# Substitutions in a minibinder against a DUF469 family protein

The target is a DUF469 family protein from Betaproteobacteria.

Target sequence: MIQPPSQRQLARWNRRQRKKHHAGEFQELGFAFRLGLAQPLDQAQLDAFMDAAIDMFEAHGLEVGGGWASQSASGFVSAAKGSVTEAQRAAVLAWLQAWPGVAQVRVGELQDAWYGEFDDWDEDRAG

Starting binder sequence: MELVIKDVRRRGNLVLVEARVDGEREVFIFDIEKGLENRRRANNPHQIMFWERLRDAVLRVLAQ

Predicted starting complex, target first:
Amino acid sequence: MIQPPSQRQLARWNRRQRKKHHAGEFQELGFAFRLGLAQPLDQAQLDAFMDAAIDMFEAHGLEVGGGWASQSASGFVSAAKGSVTEAQRAAVLAWLQAWPGVAQVRVGELQDAWYGEFDDWDEDRAG
Amino acid sequence: MELVIKDVRRRGNLVLVEARVDGEREVFIFDIEKGLENRRRANNPHQIMFWERLRDAVLRVLAQ
């Protein structure tokens, strides 16, 4: 687990150190998402959905990660450069909600992509 | 838990890993330039081991 810098460390870092550690003005914000589909997708349908989603993220200057299965997906959205904005978060939510067959979408609040706590609200992969 | 990697492909800066997770198809997406750090921290050993296996599979593809 990556530890955030202390307030004292942050105060001592120069611009290059802040950039290297994604801190201060170089903080990168993103958000988690989770969705479910009303019916499972077959392989071709899931591939089409993923490709359309990646195209949408790229058009907004965003990047996506996570797991995409026949009836659900979850992951984290970050910006290709800098931080995700609230406008981008809202656009992603709207796009996902509008996709035919999506039954539920949840997006998290913007949080630090490097030092944020991601684990407890998305506990869906217990093996 | 059984993880079987079926395919690893790139799309721009993303790596897409097609897998079977206990027989069910799932595609995992990672940003290749931001590394293979798992941004979804797992709270149990099965999730940790799963993400490490995925990371290792992706690294092998990248070494080619």
């Amino acid at each position: 687990m990556i530890q955030p810098p202390s307030q004292r460390q942050l105060a001592r870092w120069n611009r290059r150190q802040r950039k290297k550690h994604h801190a201060g003005e170089f903080q990168e914000l993103g958000f988690a998402f989770r969705l479910g589909l009303a019916q499972p997708l077959d392989q071709a349908q899931l591939d089409a959905f993923m490709d359309a989603a990646i195209d949408m993220f790229e058009a907004h200057g965003l990047e996506v990660g996570g797991g995409w299965a026949s009836q659900s997906a979850s992951g984290f959205v970050s910006a290709a450069k800098g931080s995700v904005t609230e406008a981008q978060r809202a656009a992603v939510l709207a796009w996902l909600q509008a996709w035919p067959g999506v039954a539920q979408v949840r997006v998290g609040e913007l949080q630090d992509a490097w030092y944020g706590e991601f684990d407890d609200w998305d506990e869906d992969r217990a093996g | 838990m059984e993880l079987v990697i079926k395919d690893v492909r790139r799309r721009g800066n993303l790596v897409l890993v097609e897998a079977r997770v206990d027989g069910e198809r799932e595609v995992f997406i990672f940003d290749i330039e931001k590394g293979l750090e798992n941004r979804r921290r797992a709270n149990n050993p099965h999730q940790i081991m799963f993400w490490e296996r995925l990371r290792d599979a992706v690294l092998r593809v990248l070494a080619q």

The structures and binding effects described here were computed, and none was measured.

## The binder's long loop and strands

The first trial made the substitution N43K in the binder's long loop, where the asparagine only grazed target D119, D120 and E123. The variant was predicted to bind about as tightly as the parent sequence, the best design so far, and was set aside. The lysine formed a salt bridge with target E117, but an exposed ion pair may gain little over the same charges surrounded by water.

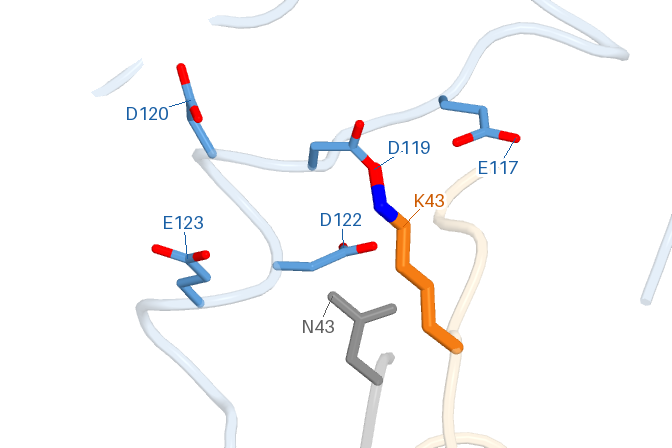
N43K near target E117, D119, D120 and E123, with the old side chain in gray, the new one in orange and target residues in blue. Throughout, dashed lines are the polar contacts of just the one model drawn; a bond that most other predictions lack is treated as absent in the text.

Trial 2 tested R11M on the binder's first strand. The arginine had formed salt bridges with D51 and D55 on a target helix and rested against I54. Weaker binding was predicted, so R11 stayed. The methionine made no lasting contact, although binder I29 picked up target M50. A long but uncharged side chain probably could not replace the attraction to the two aspartates.

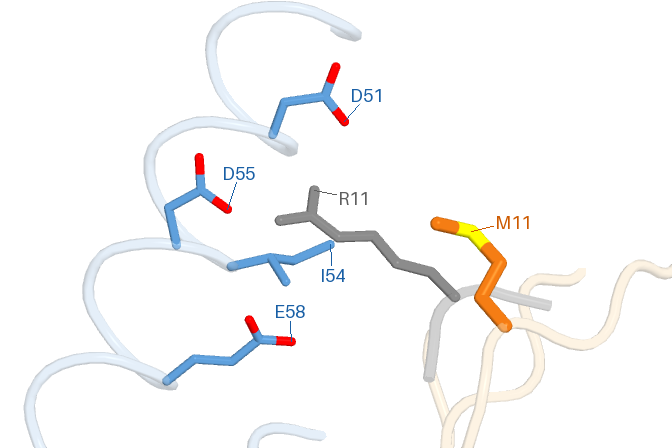
R11M beside target D51, I54, D55 and E58.

Next came I29R on the third strand. The isoleucine had packed against target I54 and W68, while its backbone hydrogen-bonded to the backbone of target G66. This variant was predicted to bind far more weakly and was rejected. No reliable bound arrangement emerged, so its contacts could not be read. A plausible cause was the cost of burying a charge against nonpolar side chains, right where the two backbones paired.

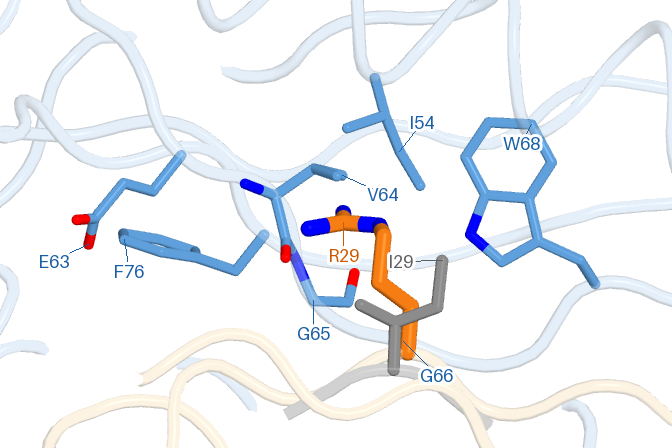
I29R with target I54, G66, W68 and their neighbors.

Trial 4 combined R11S with E18Q. R11 had held target D51, D55 and I54, whereas E18, on the second strand, had only brushed target Q43. The pair was predicted to bind much more weakly, and neither substitution was kept. Again the binder could not be placed with confidence. Losing the arginine's salt bridges was a likely contributor, but the two effects could not be separated.

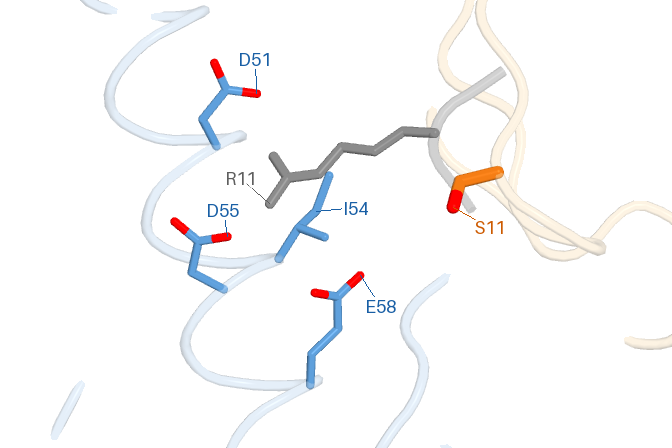
R11S alongside target D51, I54, D55 and E58.

In trial 5, E18D alone shortened the acidic side chain that had brushed target Q43. The variant was predicted to bind more tightly and became the parent sequence. The aspartate had no persistent contact with the target, so the contacts did not explain the gain.

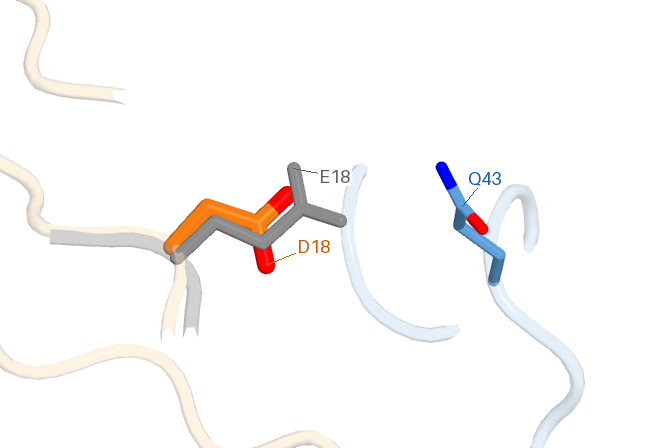
E18D near target Q43.

Trial 6 paired R11F with F30H. In the new parent sequence, R11 formed salt bridges with target D51, D55 and E58, hydrogen-bonded to the D51 backbone and lay against I54. F30, on the third strand, made only glancing contact with target V64 and G65. Binding was predicted to be far weaker, and both substitutions were dropped. F11 retained only the I54 contact, H30 made no stable contact, and the binder shifted, with its K34 meeting target E28 and W114. Nonpolar packing at position 11 apparently did not make up for the missing charge, though F30H may have shared the blame.

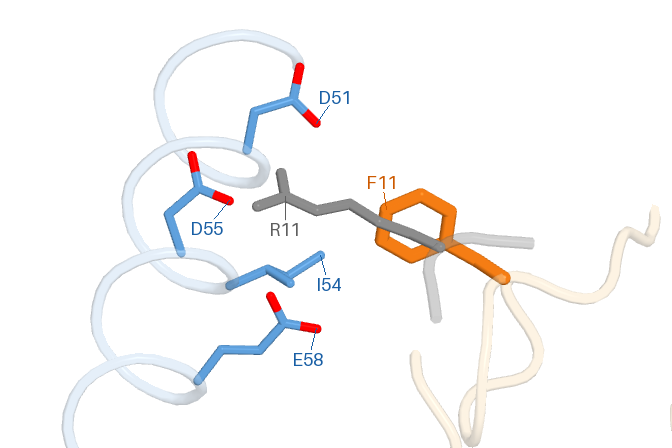
R11F facing target D51, I54, D55 and E58.

## Charged positions in and beside the binder's sheet

Trial 7, K34G, removed a loop side chain from a residue that had hydrogen-bonded to the backbone of target A79. Predicted binding was essentially unchanged, and the parent sequence stood. The glycine had no consistent contact, while binder W51 came to rest on target G66. The lysine's hydrogen bond was probably dispensable, or else offset by the new contact.

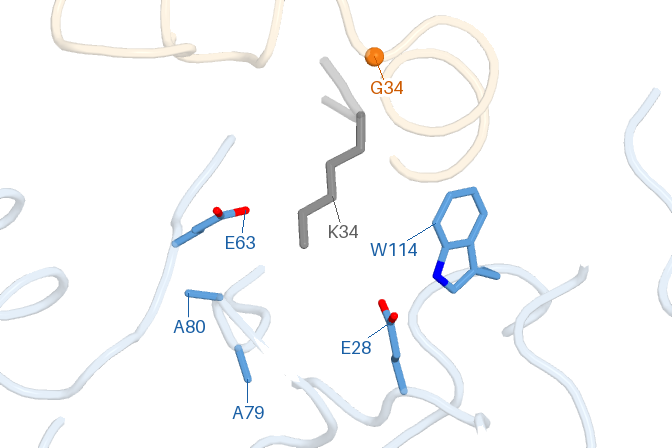
K34G near target E28, E63, A79 and W114.

Trial 8 introduced R11N, replacing the arginine that engaged target D51, I54, D55 and E58. The variant was predicted to bind more weakly and was discarded. The asparagine did not hold on to the target, and binder K34 lost its hydrogen bond to target A79. Every replacement tried here had removed the positive charge, which suggested that neither polarity nor bulk alone suited this acidic patch.

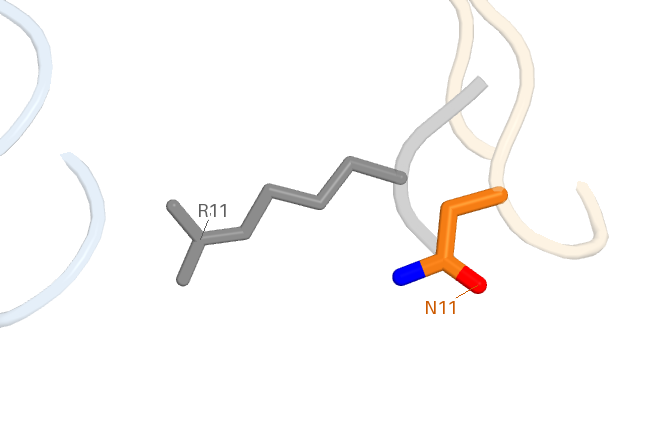
The R11N substitution in the binder.

R9K, in trial 9, altered another first-strand arginine, one that formed a salt bridge with target D51. The variant was predicted to bind about as well as the parent sequence, which was retained. The lysine made no steady bridge, and binder K34 gained one with target E28. Unlike R11, this arginine seemed to contribute little that was essential.

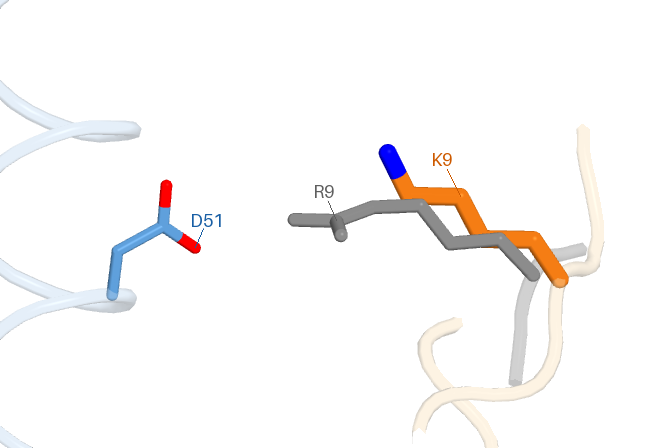
R9K next to target D51.

Trial 10 made D31Q on the third strand, where the aspartate had sat close to the equally negative target E63. The result was predicted to bind far more tightly and became the parent sequence. The glutamine packed against E63 and hydrogen-bonded to the backbone of target V64. As the binder shifted, its N13 hydrogen-bonded to E63, its I29 reached target G65 and its N43 reached target G75, while R11 gave up its bridge to E58. Exchanging a repulsive charge for a neutral amide, which can donate hydrogen bonds, probably let the binder settle against this target strand.

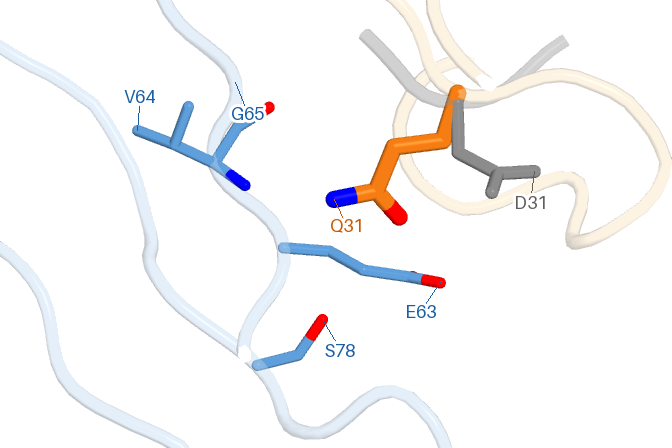
D31Q with target E63, V64, G65 and S78.

## The long loop, the helix and the first strand

Trial 11 brought together R41F and V61F. In the loop, R41 had lightly touched target G116, E117 and F118, while V61, in the binder's helix, had no regular target contact. Tighter binding was predicted, and both substitutions entered the parent sequence. F41 nestled against target F76, S78, A113 and W114, whereas F61 remained away from the interface. Binder I29 also gained target M50, and binder R40 gained target G116. Burying a ring in a largely nonpolar, aromatic site was an appealing explanation, but neither substitution was tested alone.

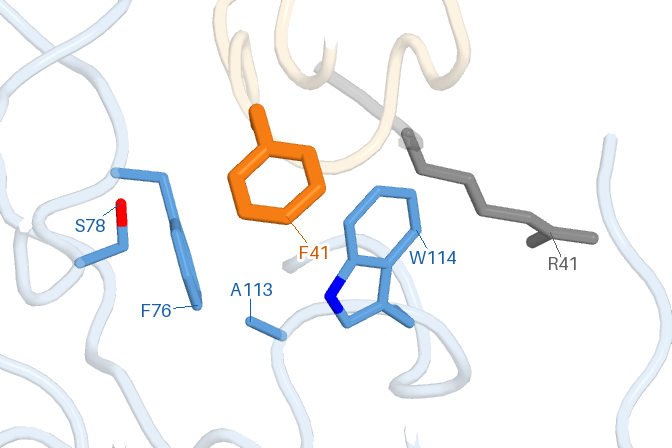
R41F among target F76, S78, A113 and W114.

Trial 12 revisited R9K, now that R9 had no sustained contact with the target. Predicted binding hardly moved, and the arginine was left in place. The lysine made no contact either, consistent with a peripheral position that accepted either basic residue.

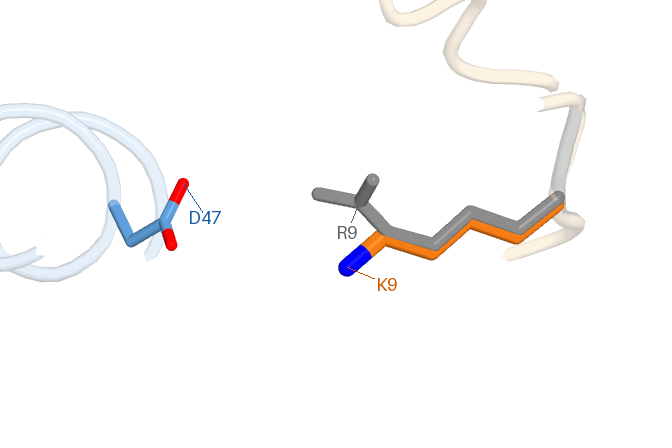
R9K in the vicinity of target D47.

In trial 13, F41Y added a hydroxyl to the ring that lay against target F76, S78, A113 and W114. The variant was predicted to bind far more weakly, so F41 stayed. The tyrosine lay on target G65 and G66 instead, and the binder moved. Its N38 lost target I2 and W114 and its I29 lost target M50, although R39 picked up I2. The site probably had no room or hydrogen-bonding partner for the hydroxyl. This pointed to the importance of position 41, without showing what V61F had contributed.

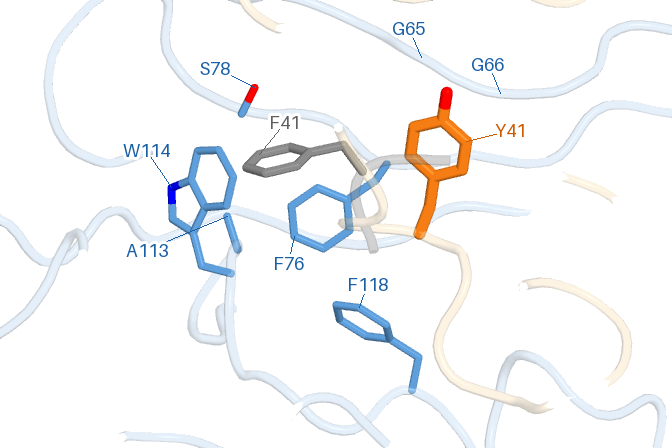
F41Y with target G65, G66, F76, S78, A113 and W114.

## The second and third strands and the adjoining loop

Trial 14 joined L14F to E37M. L14, on the second strand, had packed against target I54, and the loop residue E37 had skimmed target I2 and W114. The combination was predicted to bind more weakly and was not carried forward. F14 touched target I54, E58, E63 and V64, and M37 touched W114. However, binder I29 lost target G65, Q31 lost target V64, and N38 lost target I2. One or both new side chains may have crowded out better-fitting neighbors.

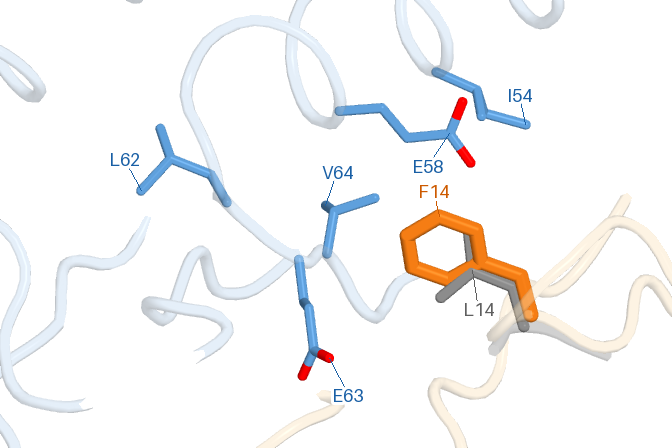
L14F beside target I54, E58, E63 and V64.

Trial 15 tested V27S on the third strand. The valine had packed against target M50 and shared a backbone hydrogen bond with target W68. Much weaker binding was predicted, and the valine was retained. The serine kept both contacts and added a hydrogen bond to target Q43, but the binder shifted. Its R9 and R11 gained salt bridges, while R25 lost its bonds to target Q43 and D47 and E26 left target G67. Valine favors strands and buries more nonpolar surface than serine, and the new polar contacts apparently could not compensate.

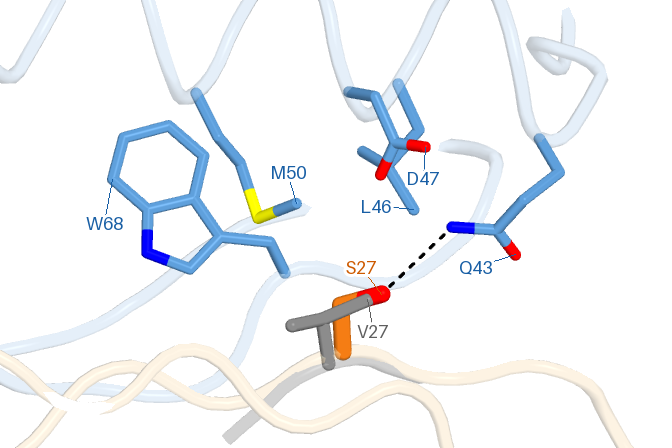
V27S near target Q43, D47, M50 and W68.

R39I followed in trial 16, at a loop position where the arginine leaned on target F118. The variant was predicted to bind with similar strength and was not adopted. The isoleucine also leaned on F118. Elsewhere, binder N44 gained target G67, while I29 lost target M50 and Q31 lost its hydrogen bond to target S78. The positive charge at position 39 seemed unnecessary.

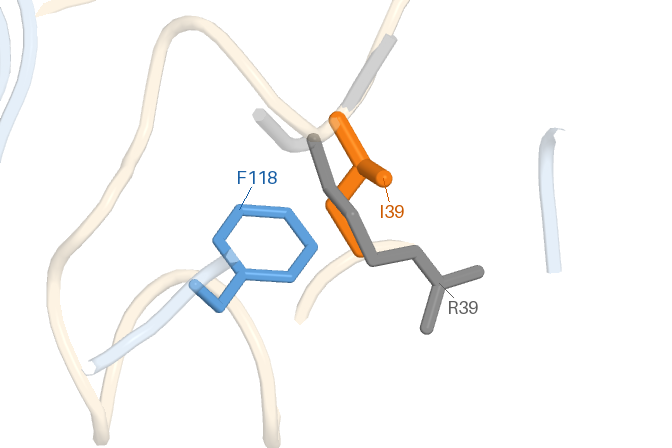
R39I against target F118.

Trial 17 made F28Q on the third strand, where the ring had rested on target G67. No clear change in binding was predicted, and the parent sequence remained. The glutamine only grazed target G66 and G67, and binder E26 and I29 lost some packing. Position 28 apparently depended less on its side chain than did its neighbors, which pointed to the other face of the strand.

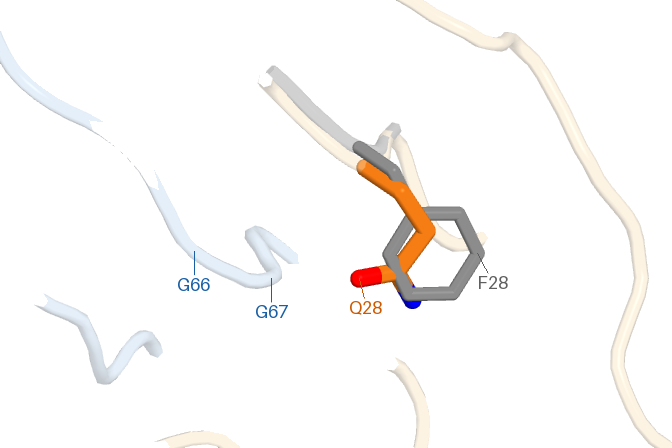
F28Q over target G66 and G67.

Trial 18 tried R39K, again replacing the arginine that leaned on target F118. The variant was predicted to bind much like the parent sequence and was set aside. The lysine scarcely reached F118, binder L16 gained target M50, and Q31 lost its packing on target V64. Together with R39I, this suggested that neither the charge nor close contact with F118 was critical here.

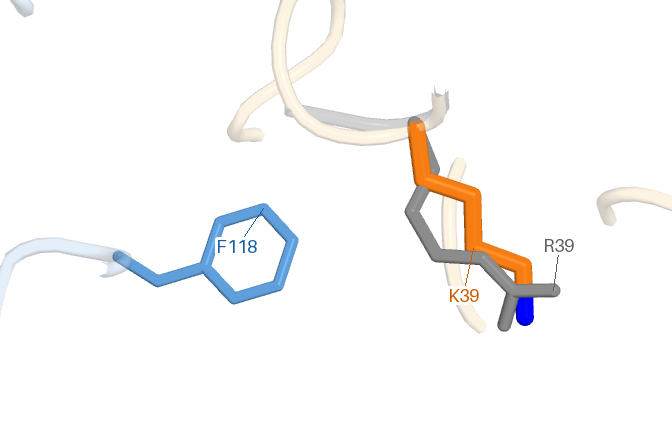
R39K beside target F118.

## The assembled interface

The best design overall carried E18D, D31Q, R41F and V61F. It was predicted to bind far more tightly than the starting binder, with a confidently modelled interface.

Final binder sequence: MELVIKDVRRRGNLVLVDARVDGEREVFIFQIEKGLENRRFANNPHQIMFWERLRDAVLRFLAQ

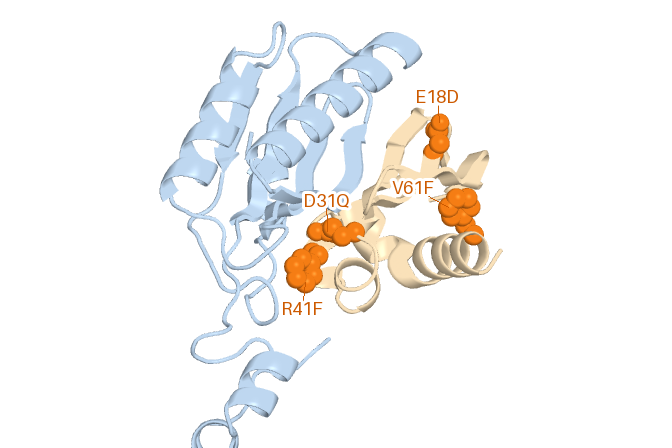
The final complex, with the target in pale blue, the binder in pale orange and side chains that differ from the start as orange spheres.

The predictions favored a binder strand that paired with the target backbone at G66 and W68, with nonpolar V27 and I29 covering target M50, I54 and W68. On either side of that core, they favored arginine at binder position 11, facing target D51 and D55, and neutral glutamine at 31, beside target E63. In the loop, they preferred phenylalanine to tyrosine at 41, against target F76 and W114. Aspartate was favored at 18 for reasons the contacts did not reveal, and the role of F61 remained unresolved.

Binder positions 9, 28, 34, 39 and 43 tolerated the substitutions tried. The predictions argued against removing the charge at 11, putting polar or charged side chains at 27 or 29, leaving an acid at 31, adding a hydroxyl to the ring at 41, or combining L14F with E37M.